# Side-chain edits to a nanobody directed against a RES domain-containing protein

The target was a RES domain-containing protein from a Bacteroidota bacterium.

Target sequence: MYVTVKIYRLAKTTYINDLSGEGSSMYSGRWNRQGDALLYFSEHLSLCVLELLTRINYEFLATDYSFIEAEVPSSLILALKNPESISEKWRSYPPISDTKDYGSYWIENNKTLCLAVPSAVLPDENNILVNPNHPRFSELKIIKKSVLDIDSRVL

Starting nanobody, numbered sequentially along the chain: EVQLQASGGGLVQAGGSLRLSCAASGRTLSRSIMAWFRQAPGKEREFVTAINWSSGSTSYTDSVKGRFTISRDNAKNTVYLEMNSLKPEDTAVYYCATRFAGLKDSLSDEDTYMYWGQGTQVTVSS

A model of the two together, with the target as the first chain:
């Protein structure tokens, strides 16, 4: 019996269909180095929004963003339960090399399709990193894709 | 796909020597700890030794210190375990495993290891 989990990705509408990870490979992030193709998902759509709001003014959120709801087998998710094992400064801004090295290591070893890491923004919840070059990437099943519809009081 | 191939096991008399090999594929070793674990019949798997691939730093469980030596060959992506002065209590299936070198968790914590090789049997007769 296979258990699946739902994961969410938020991006500008013009880019939402690009699942290559090439955008992330152009720059390093908290969990990847330049050259690492990676897709950032979150456990919850609301966490996607919260993560995005660290980078844009809220007024742009209502006009230009779409989301994907997808399912992945839970057996293909490796969890980093305690990021302090890497560094007590794992949440710092700008991101430190230690977390980038861990993400790069996970990508290079290519054992699991997904890596669950705590959000530096809201550590009680996880972001779900997806390796688009994993041989089982086709097991990520898109369930829904829609323009983001969020209450104007947030704006 | 990354694989760890352990080999070199066999039957040896007490006091004898044996060399195990663990060959790894790909580029996974540059940020890795490579470790050996062993599991004797009816017992839990236990940590034996590890090497940090980049620094060459080593660690050993007390019962094997002075008898076992872990080493690496960068060109072959291979780790070796030289086992000397073997005792019947060293009889076990030996497994190699790898994990991210940046973790602070105990080297004996099996849950921190991402890849495991197939075991190789070592039998030490009295």
């Amino acid at each position: 019996m296979y258990v699946t989990v739902k994961i969410y990705r938020l991006a500008k509408t013009t880019y939402i269909n690009d699942l290559s990870g090439e955008g992330s490979s152009m720059y390093s992030g908290r969990w990847n180095r330049q050259g690492d193709a990676l897709l950032y998902f979150s456990e919850h759509l609301s966490l996607c929004v919260l993560e995005l709001l660290t980078r844009i003014n809220y007024e742009f959120l209502a006009t230009d963003y779409s989301f994907i709801e997808a399912e992945v087998p839970s057996s293909l998710i490796l969890a980093l339960k305690n990021p302090e094992s890497i560094s007590e400064k794992w949440r710092s801004y700008p991101p430190i090399s230690d977390t980038k090295d861990y993400g790069s290591y996970w990508i290079e070893n290519n054992k699991t399709l997904c890596l669950a890491v705590p959000s530096a923004v809201l550590p009680d919840e996880n972001n779900i990193l997806v390796n688009p070059n994993h041989p089982r990437f086709s097991e990520l099943k898109i369930i829904k894709k829609s323009v983001l519809d969020i209450d104007s009081r947030v704006l | 796909e990354v694989q760890l191939q352990a080999s070199g096991g066999g039957l040896v008399q007490a006091g004898g020597s044996l060399r195990l090999s663990c060959a790894a594929s790909g580029r996974t070793l540059s940020r890795s700890i490579m470790a050996w674990f062993r599991q004797a019949p009816g017992k839990e798997r236990e940590f034996v030794t590890a090497i940090n691939w980049s620094s060459g730093s080593t660690s050993y469980t007390d019962s094997v210190k002075g008898r076992f030596t872990i080493s690496r060959d960068n060109a072959k992506n291979t780790v070796y375990l030289e086992m000397n002065s073997l005792k019947p209590e060293d009889t076990a299936v030996y497994y190699c495993a790898t994990r991210f070198a940046g973790l602070k968790d105990s080297l004996s914590d099996e849950d921190t290891y991402m890849y495991w090789g197939q075991g190789t049997q070592v039998t030490v007769s009295s």

All structures and changes in binding were computed predictions, and none was measured.

(1) The affinity of the F100W/D105H mutant was estimated to be lower than that of the starting design, which remained the incumbent. Both edits lay in CDR3, where they enlarged an aromatic ring and removed a negative charge. Neither nanobody could be placed reliably on the target, so contacts offered no explanation.

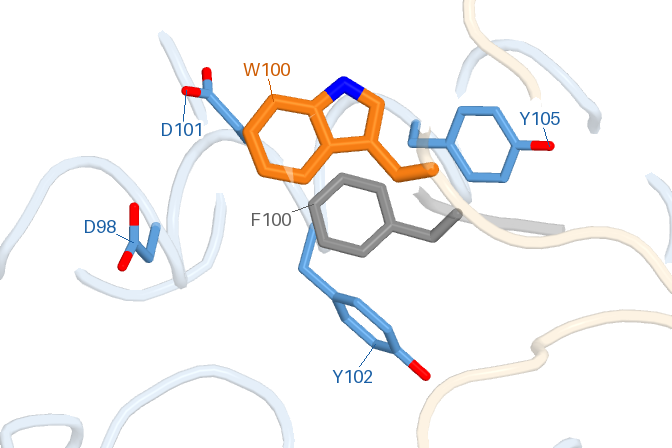
F100W beside target Asp98, Asp101, Tyr102 and Tyr105, with the old side chain gray, the new one orange and target residues blue. Here and below, any dashes link polar atoms that lie close in one sampled model; some don't hold up in repeat predictions, and the text doesn't count them.

(2) In the model, binding declined after T98I and R99Y. These edits replaced a small polar residue and a cation at the start of CDR3 with more hydrophobic side chains. The binding mode was again unresolved, leaving the cause unknown, and the starting design was retained.

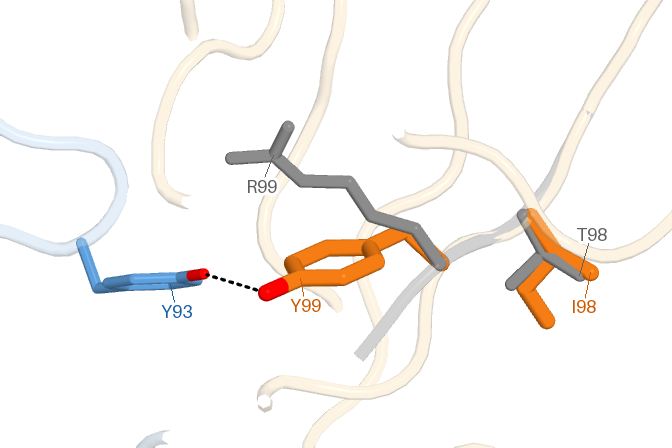
T98I and R99Y near target Tyr93, with the old binder superposed on the new pose.

(3) The S32D/D111E mutant was predicted to bind more tightly and became the incumbent. A defined interface now emerged. In CDR1, Asp32 lay against target Tyr105 and hydrogen-bonded to it, while Glu111 in CDR3 formed a salt bridge with target Lys81. A carboxylate is a good acceptor for a tyrosine hydroxyl, and glutamate reaches farther than aspartate, so either edit could have contributed.

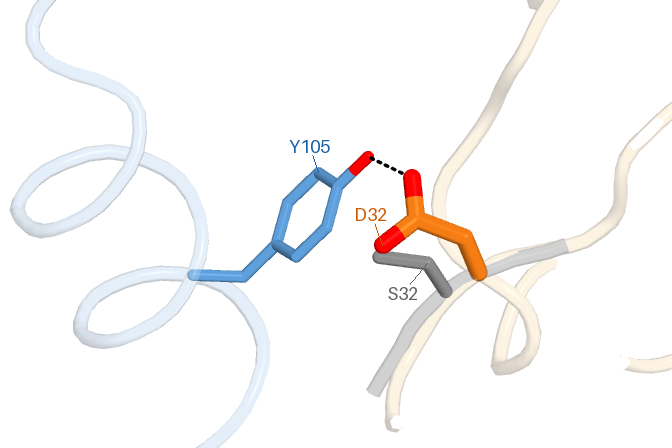
S32D beside target Tyr105.

(4) The computed consequence of F100Y was essentially unchanged binding. Binder Phe100 had rested against target Asp101, Tyr102 and Tyr105. The new tyrosine lost the Asp101 contact but kept both aromatic partners and a backbone hydrogen bond to Tyr105, suggesting that the ring mattered and the hydroxyl added little. The edit was not adopted.

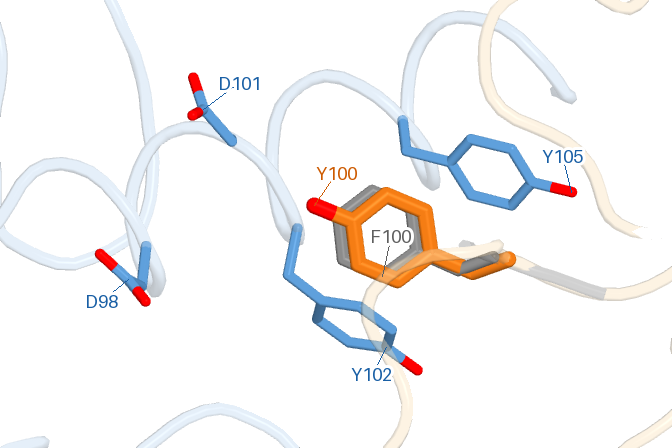
F100Y with target Asp98, Asp101, Tyr102 and Tyr105.

(5) With R31K and M114Y, the nanobody was expected to bind far less avidly, and the incumbent stood. Arg31 in CDR1 had formed a salt bridge with target Glu108 and lain along Ser104 and Tyr105. Met114 in CDR3 had packed against target Tyr105, Asn109 and Lys111. The mutant had no dependable placement, perhaps because lysine lacked arginine's reach or because a rigid ring fitted poorly where flexible methionine had been.

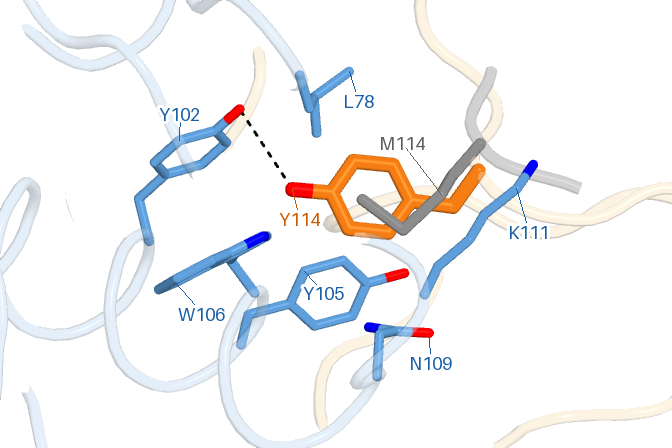
M114Y among target Leu78, Tyr102, Tyr105, Trp106, Asn109 and Lys111.

(6) Against the incumbent, L103F/Y115N won by a wide margin in predicted binding, and both CDR3 edits were carried forward. Binder Leu103 had packed only against target Tyr102, whereas Phe103 also reached Leu80, Ser85 and Ile86, a largely hydrophobic patch that plausibly suited the broader ring. Binder Tyr115 had leaned on target Asn109 and Lys111 and bonded to the Asn109 backbone, while Asn115 made just a hydrogen bond to Asn109. Elsewhere, binder Arg31 gained a salt bridge with target Asp101, binder Phe100 reached target Ile86, and binder Arg27 traded its bond to target Asn109 for packing on Tyr105. The contributions of the two edits could not be separated.

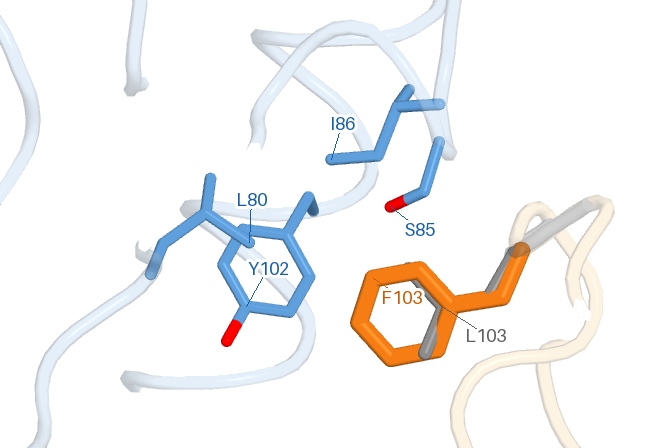
L103F with target Leu80, Ser85, Ile86 and Tyr102.

(7) The estimated affinity of R31K/T98S was close to that of the incumbent, which was kept. Binder Lys31 still lay against target Tyr105 but lost arginine's salt bridges to Asp101 and Glu108. It also avoided the like charge of target Arg33, which may have offset that loss. Binder residue 98 only grazed target Tyr105 in either form. This tolerance pointed to M114Y as the likelier liability in mutant 5, although the backgrounds differed.

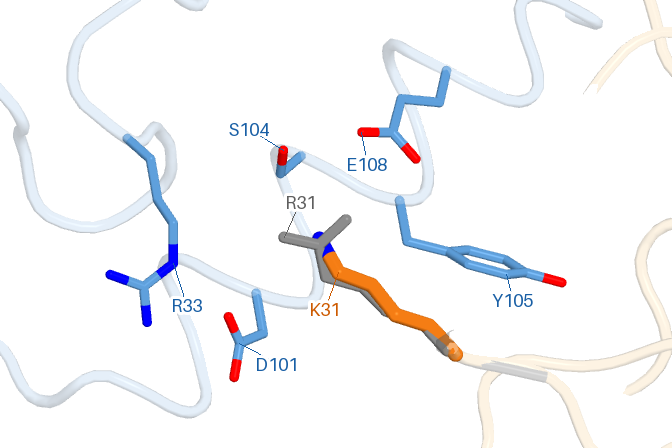
R31K with target Arg33, Asp101, Ser104, Tyr105 and Glu108.

(8) Modelled binding fell steeply after G102F and D105N, and neither CDR3 edit was kept. Binder Phe102, like the glycine before it, scarcely met target Ser85 and Ile86, while Asn105 lost the hydrogen bond that Asp105 had made to target Ser85. Either that loss or the removal of glycine's backbone freedom might have been responsible.

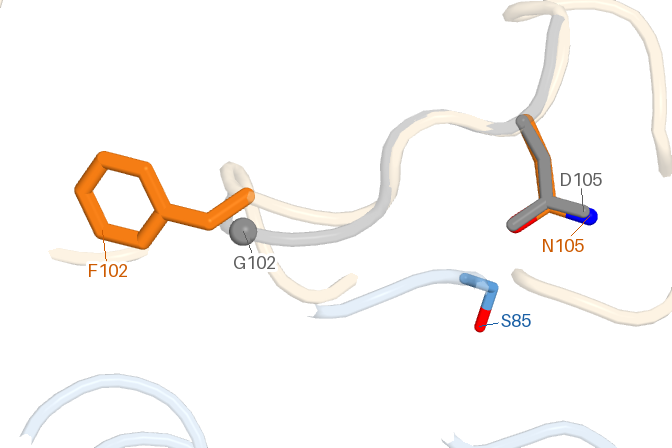
G102F and D105N near target Ser85.

(9) The M114T mutant was predicted to be a tighter binder and became the incumbent. Threonine preserved the backbone hydrogen bond to target Lys111 but gave up methionine's packing against Tyr105 and Asn109. Binder Glu1 now met target Lys111, and binder Arg27 packed against and bonded to target Asn109. Binder Arg31 lost both its proximity to target Arg33 and its bridge to Asp101, and binder Phe100 parted from target Ile86. The smaller side chain may have let its neighbours settle around the end of the target helix, consistent with the poor result for bulky tyrosine in mutant 5.

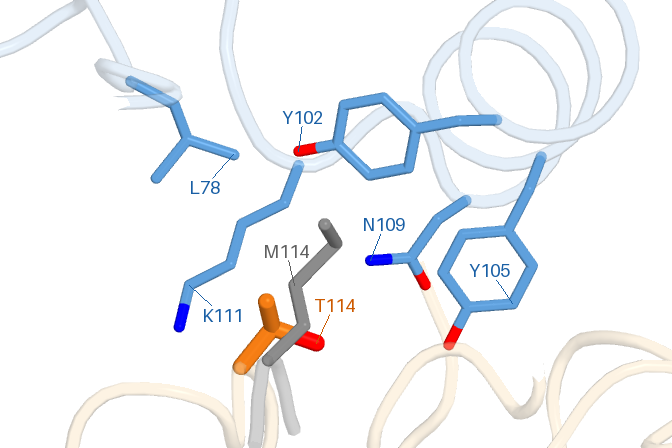
M114T with target Leu78, Tyr102, Tyr105, Asn109 and Lys111.

(10) The computed effect of R31Y and R99V was greatly weakened binding, so both were discarded. Binder Arg31 had hydrogen-bonded to target Ser104 and paired with Glu108, whereas binder Arg99 had only brushed target Tyr105. The mutant could not be positioned with confidence. Since mutant 7 had tolerated losing the salt bridge, the ring at position 31 or a structural role for Arg99 seemed a likelier cause.

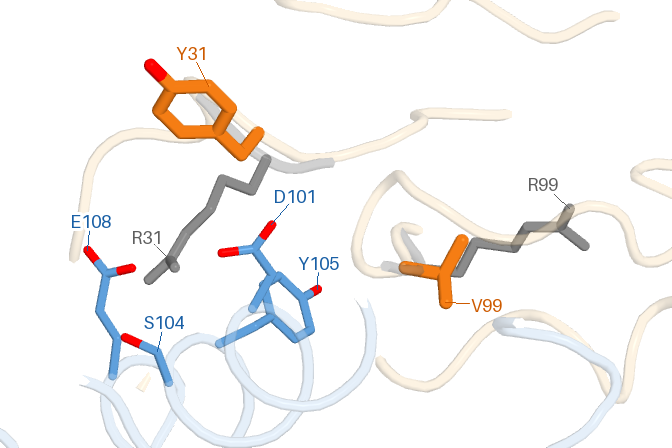
R31Y and R99V, superposed on the earlier pose, with target Asp101, Ser104, Tyr105 and Glu108.

(11) With D32N and F100Y, the nanobody was expected to hold the target much less firmly, and the incumbent remained. Binder Asp32 and Phe100 had both engaged target Tyr105, but no reliable complex emerged for the mutant. Because F100Y alone had been neutral in an earlier background, suspicion fell on D32N, whose uncharged amide would accept a hydrogen bond less strongly than a carboxylate.

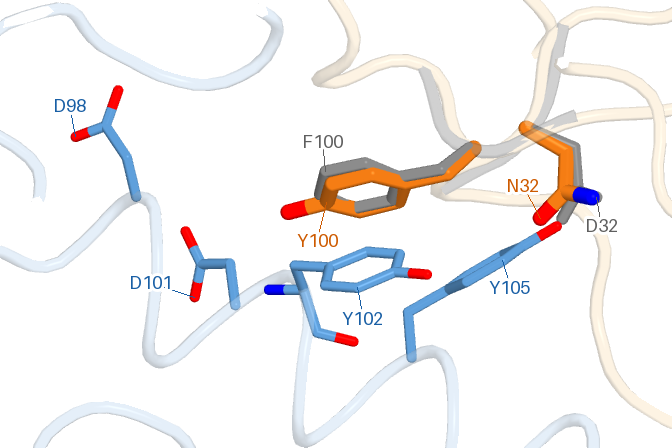
D32N and F100Y, superposed on the earlier pose, with target Asp98, Asp101, Tyr102 and Tyr105.

(12) Against the incumbent, R99W/D105S lost heavily in predicted binding and was set aside. Its placement was uncertain. Serine removed the binder carboxylate that had bonded to target Ser85, and tryptophan added bulk where binder Arg99 had hardly touched target Tyr105. Either could have unsettled CDR3.

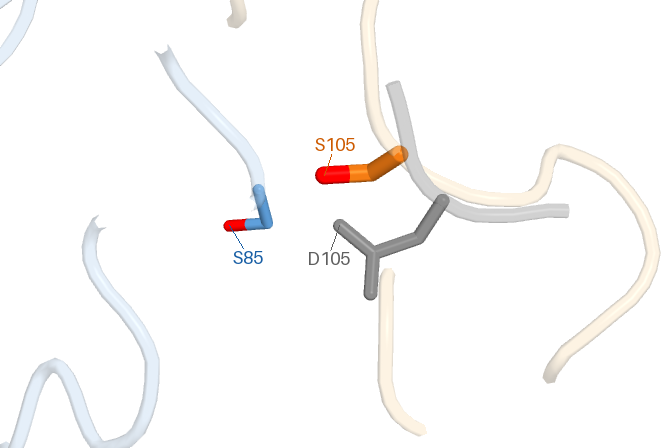
D105S, superposed on the earlier pose, beside target Ser85.

(13) The affinity of F103I/N115T was estimated to be far below that of the incumbent, which was retained. Binder Phe103 had packed against target Leu80, Ile86 and Tyr102, but isoleucine merely skimmed Ser85 and Ile86. Binder Thr115 lost the hydrogen bond to target Asn109. Both β-branched replacements appeared too short for their partners, and renewed contact between binder Phe100 and target Ile86 did not compensate.

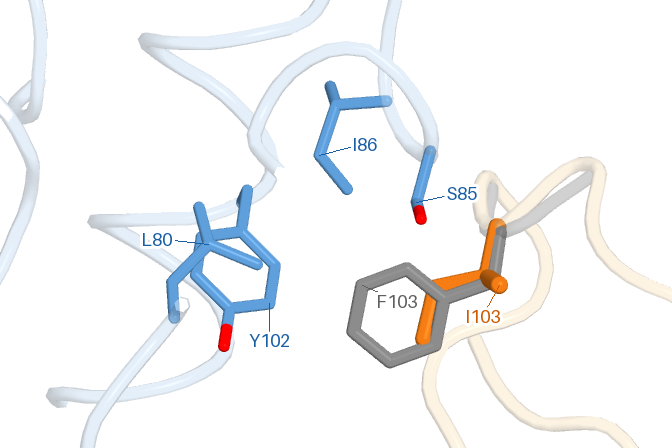
F103I with target Leu80, Ser85, Ile86 and Tyr102.

(14) According to the model, binding dropped sharply after R27T and F100K, and neither was adopted. Arg27 in CDR1 had hydrogen-bonded to target Tyr105 and Asn109 and lain across Glu108, while binder Phe100 had covered target Asp101, Tyr102 and Tyr105. The mutant lacked a well-defined binding mode. Threonine probably could not span arginine's contacts, and lysine offered a charge in place of an aromatic face.

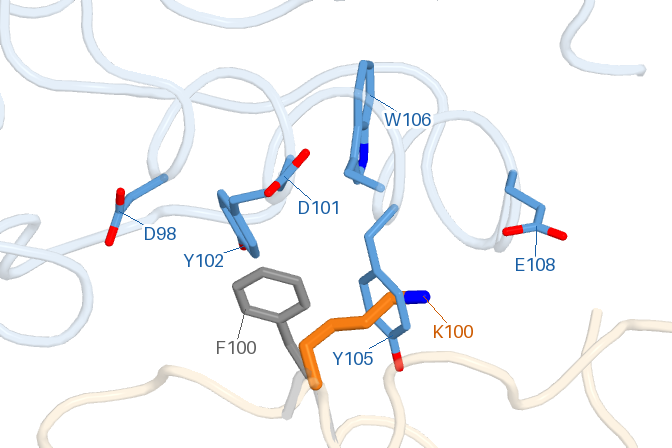
F100K, superposed on the earlier pose, with target Asp98, Asp101, Tyr102, Tyr105, Trp106 and Glu108.

(15) The F100M/D105R mutant was predicted to bind much more loosely and was rejected. It removed the ring that had met target Tyr102 and Tyr105 and reversed the charge of the residue bonded to target Ser85. Both were plausible causes, but the new geometry was too uncertain to interpret.

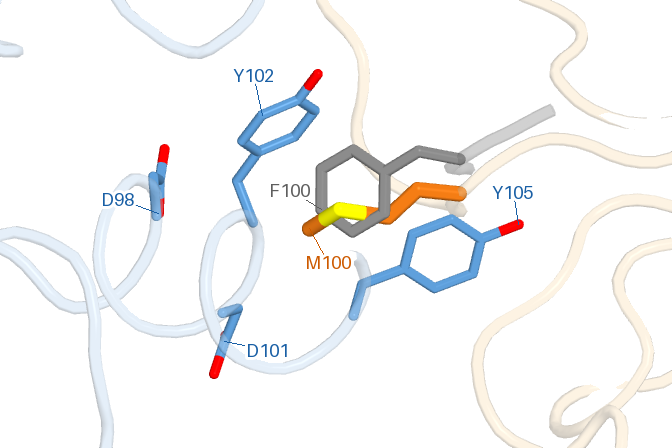
F100M with target Asp98, Asp101, Tyr102 and Tyr105.

(16) The modelled consequence of F103Y was severely weakened binding, so phenylalanine was kept. A single added hydroxyl was enough to leave the complex unresolved. Binder Phe103 had nestled against target Leu80, Ile86 and Tyr102, where a hydroxyl would presumably have been crowded or buried without a partner.

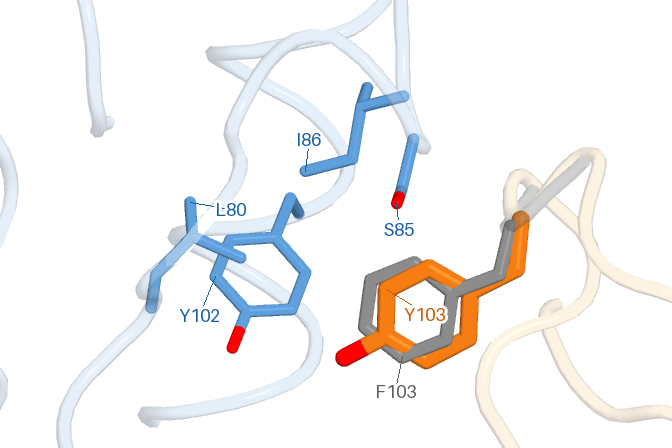
F103Y with target Leu80, Ser85, Ile86 and Tyr102.

(17) With M34L, the nanobody was expected to bind much as before, and the incumbent stood. Neither side chain at this CDR1 position made persistent contact with the target, which probably explained why the conservative exchange was tolerated. Binder Lys104 lost a hydrogen bond to the backbone of target Ile86 at no evident cost.

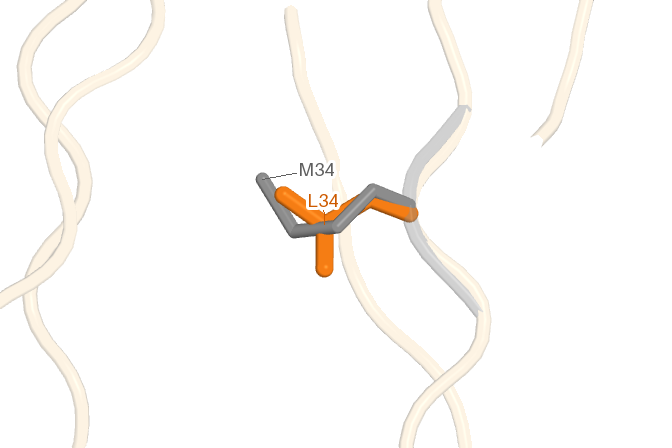
M34L, with no target residue near enough to be drawn.

The best design overall was mutant 9, which carried S32D, L103F, D111E, M114T and Y115N. It had a confidently modelled interface and was predicted to bind far better than the starting nanobody.

Final sequence: EVQLQASGGGLVQAGGSLRLSCAASGRTLSRDIMAWFRQAPGKEREFVTAINWSSGSTSYTDSVKGRFTISRDNAKNTVYLEMNSLKPEDTAVYYCATRFAGFKDSLSDEETYTNWGQGTQVTVSS

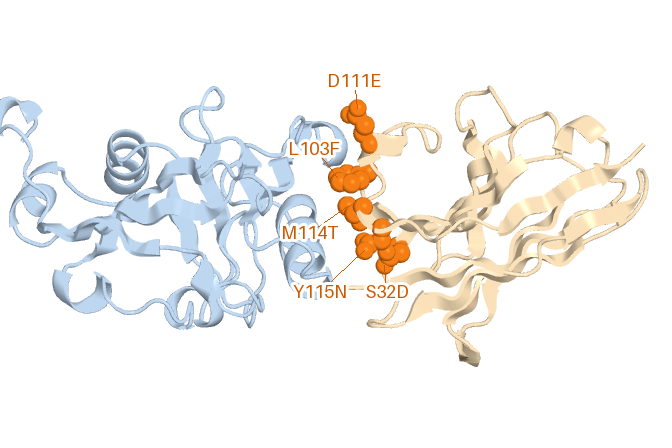
The final complex, with the target pale blue, the binder pale orange and side chains that differ from the start shown as orange spheres.

The predictions favoured a binder that surrounded Tyr105 on the target helix while also covering the adjacent hydrophobic patch. On the helix, this meant a long hydrogen-bond donor at binder position 27, a carboxylate at 32, a cation at 31 and a phenylalanine or tyrosine ring at 100. The patch formed by target Leu80, Ile86 and Tyr102 was best served by the nonpolar ring of binder Phe103. At the edges, binder Lys104 and Asp105 bonded to target Ser85, while binder Glu1 and the compact, polar Thr114 and Asn115 engaged target Asn109 or Lys111. The early salt bridge from binder Glu111 was absent from the final interface.

The clearest feature to avoid was a hydroxyl on the ring at binder position 103. The predictions also disfavoured removing the binder's acids at 32 or 105, replacing its rings at 100 or 103 with non-aromatic side chains, substituting Arg27 or Arg99, and placing rings at 31, 102 or 114, although each of these cautions rested on paired edits.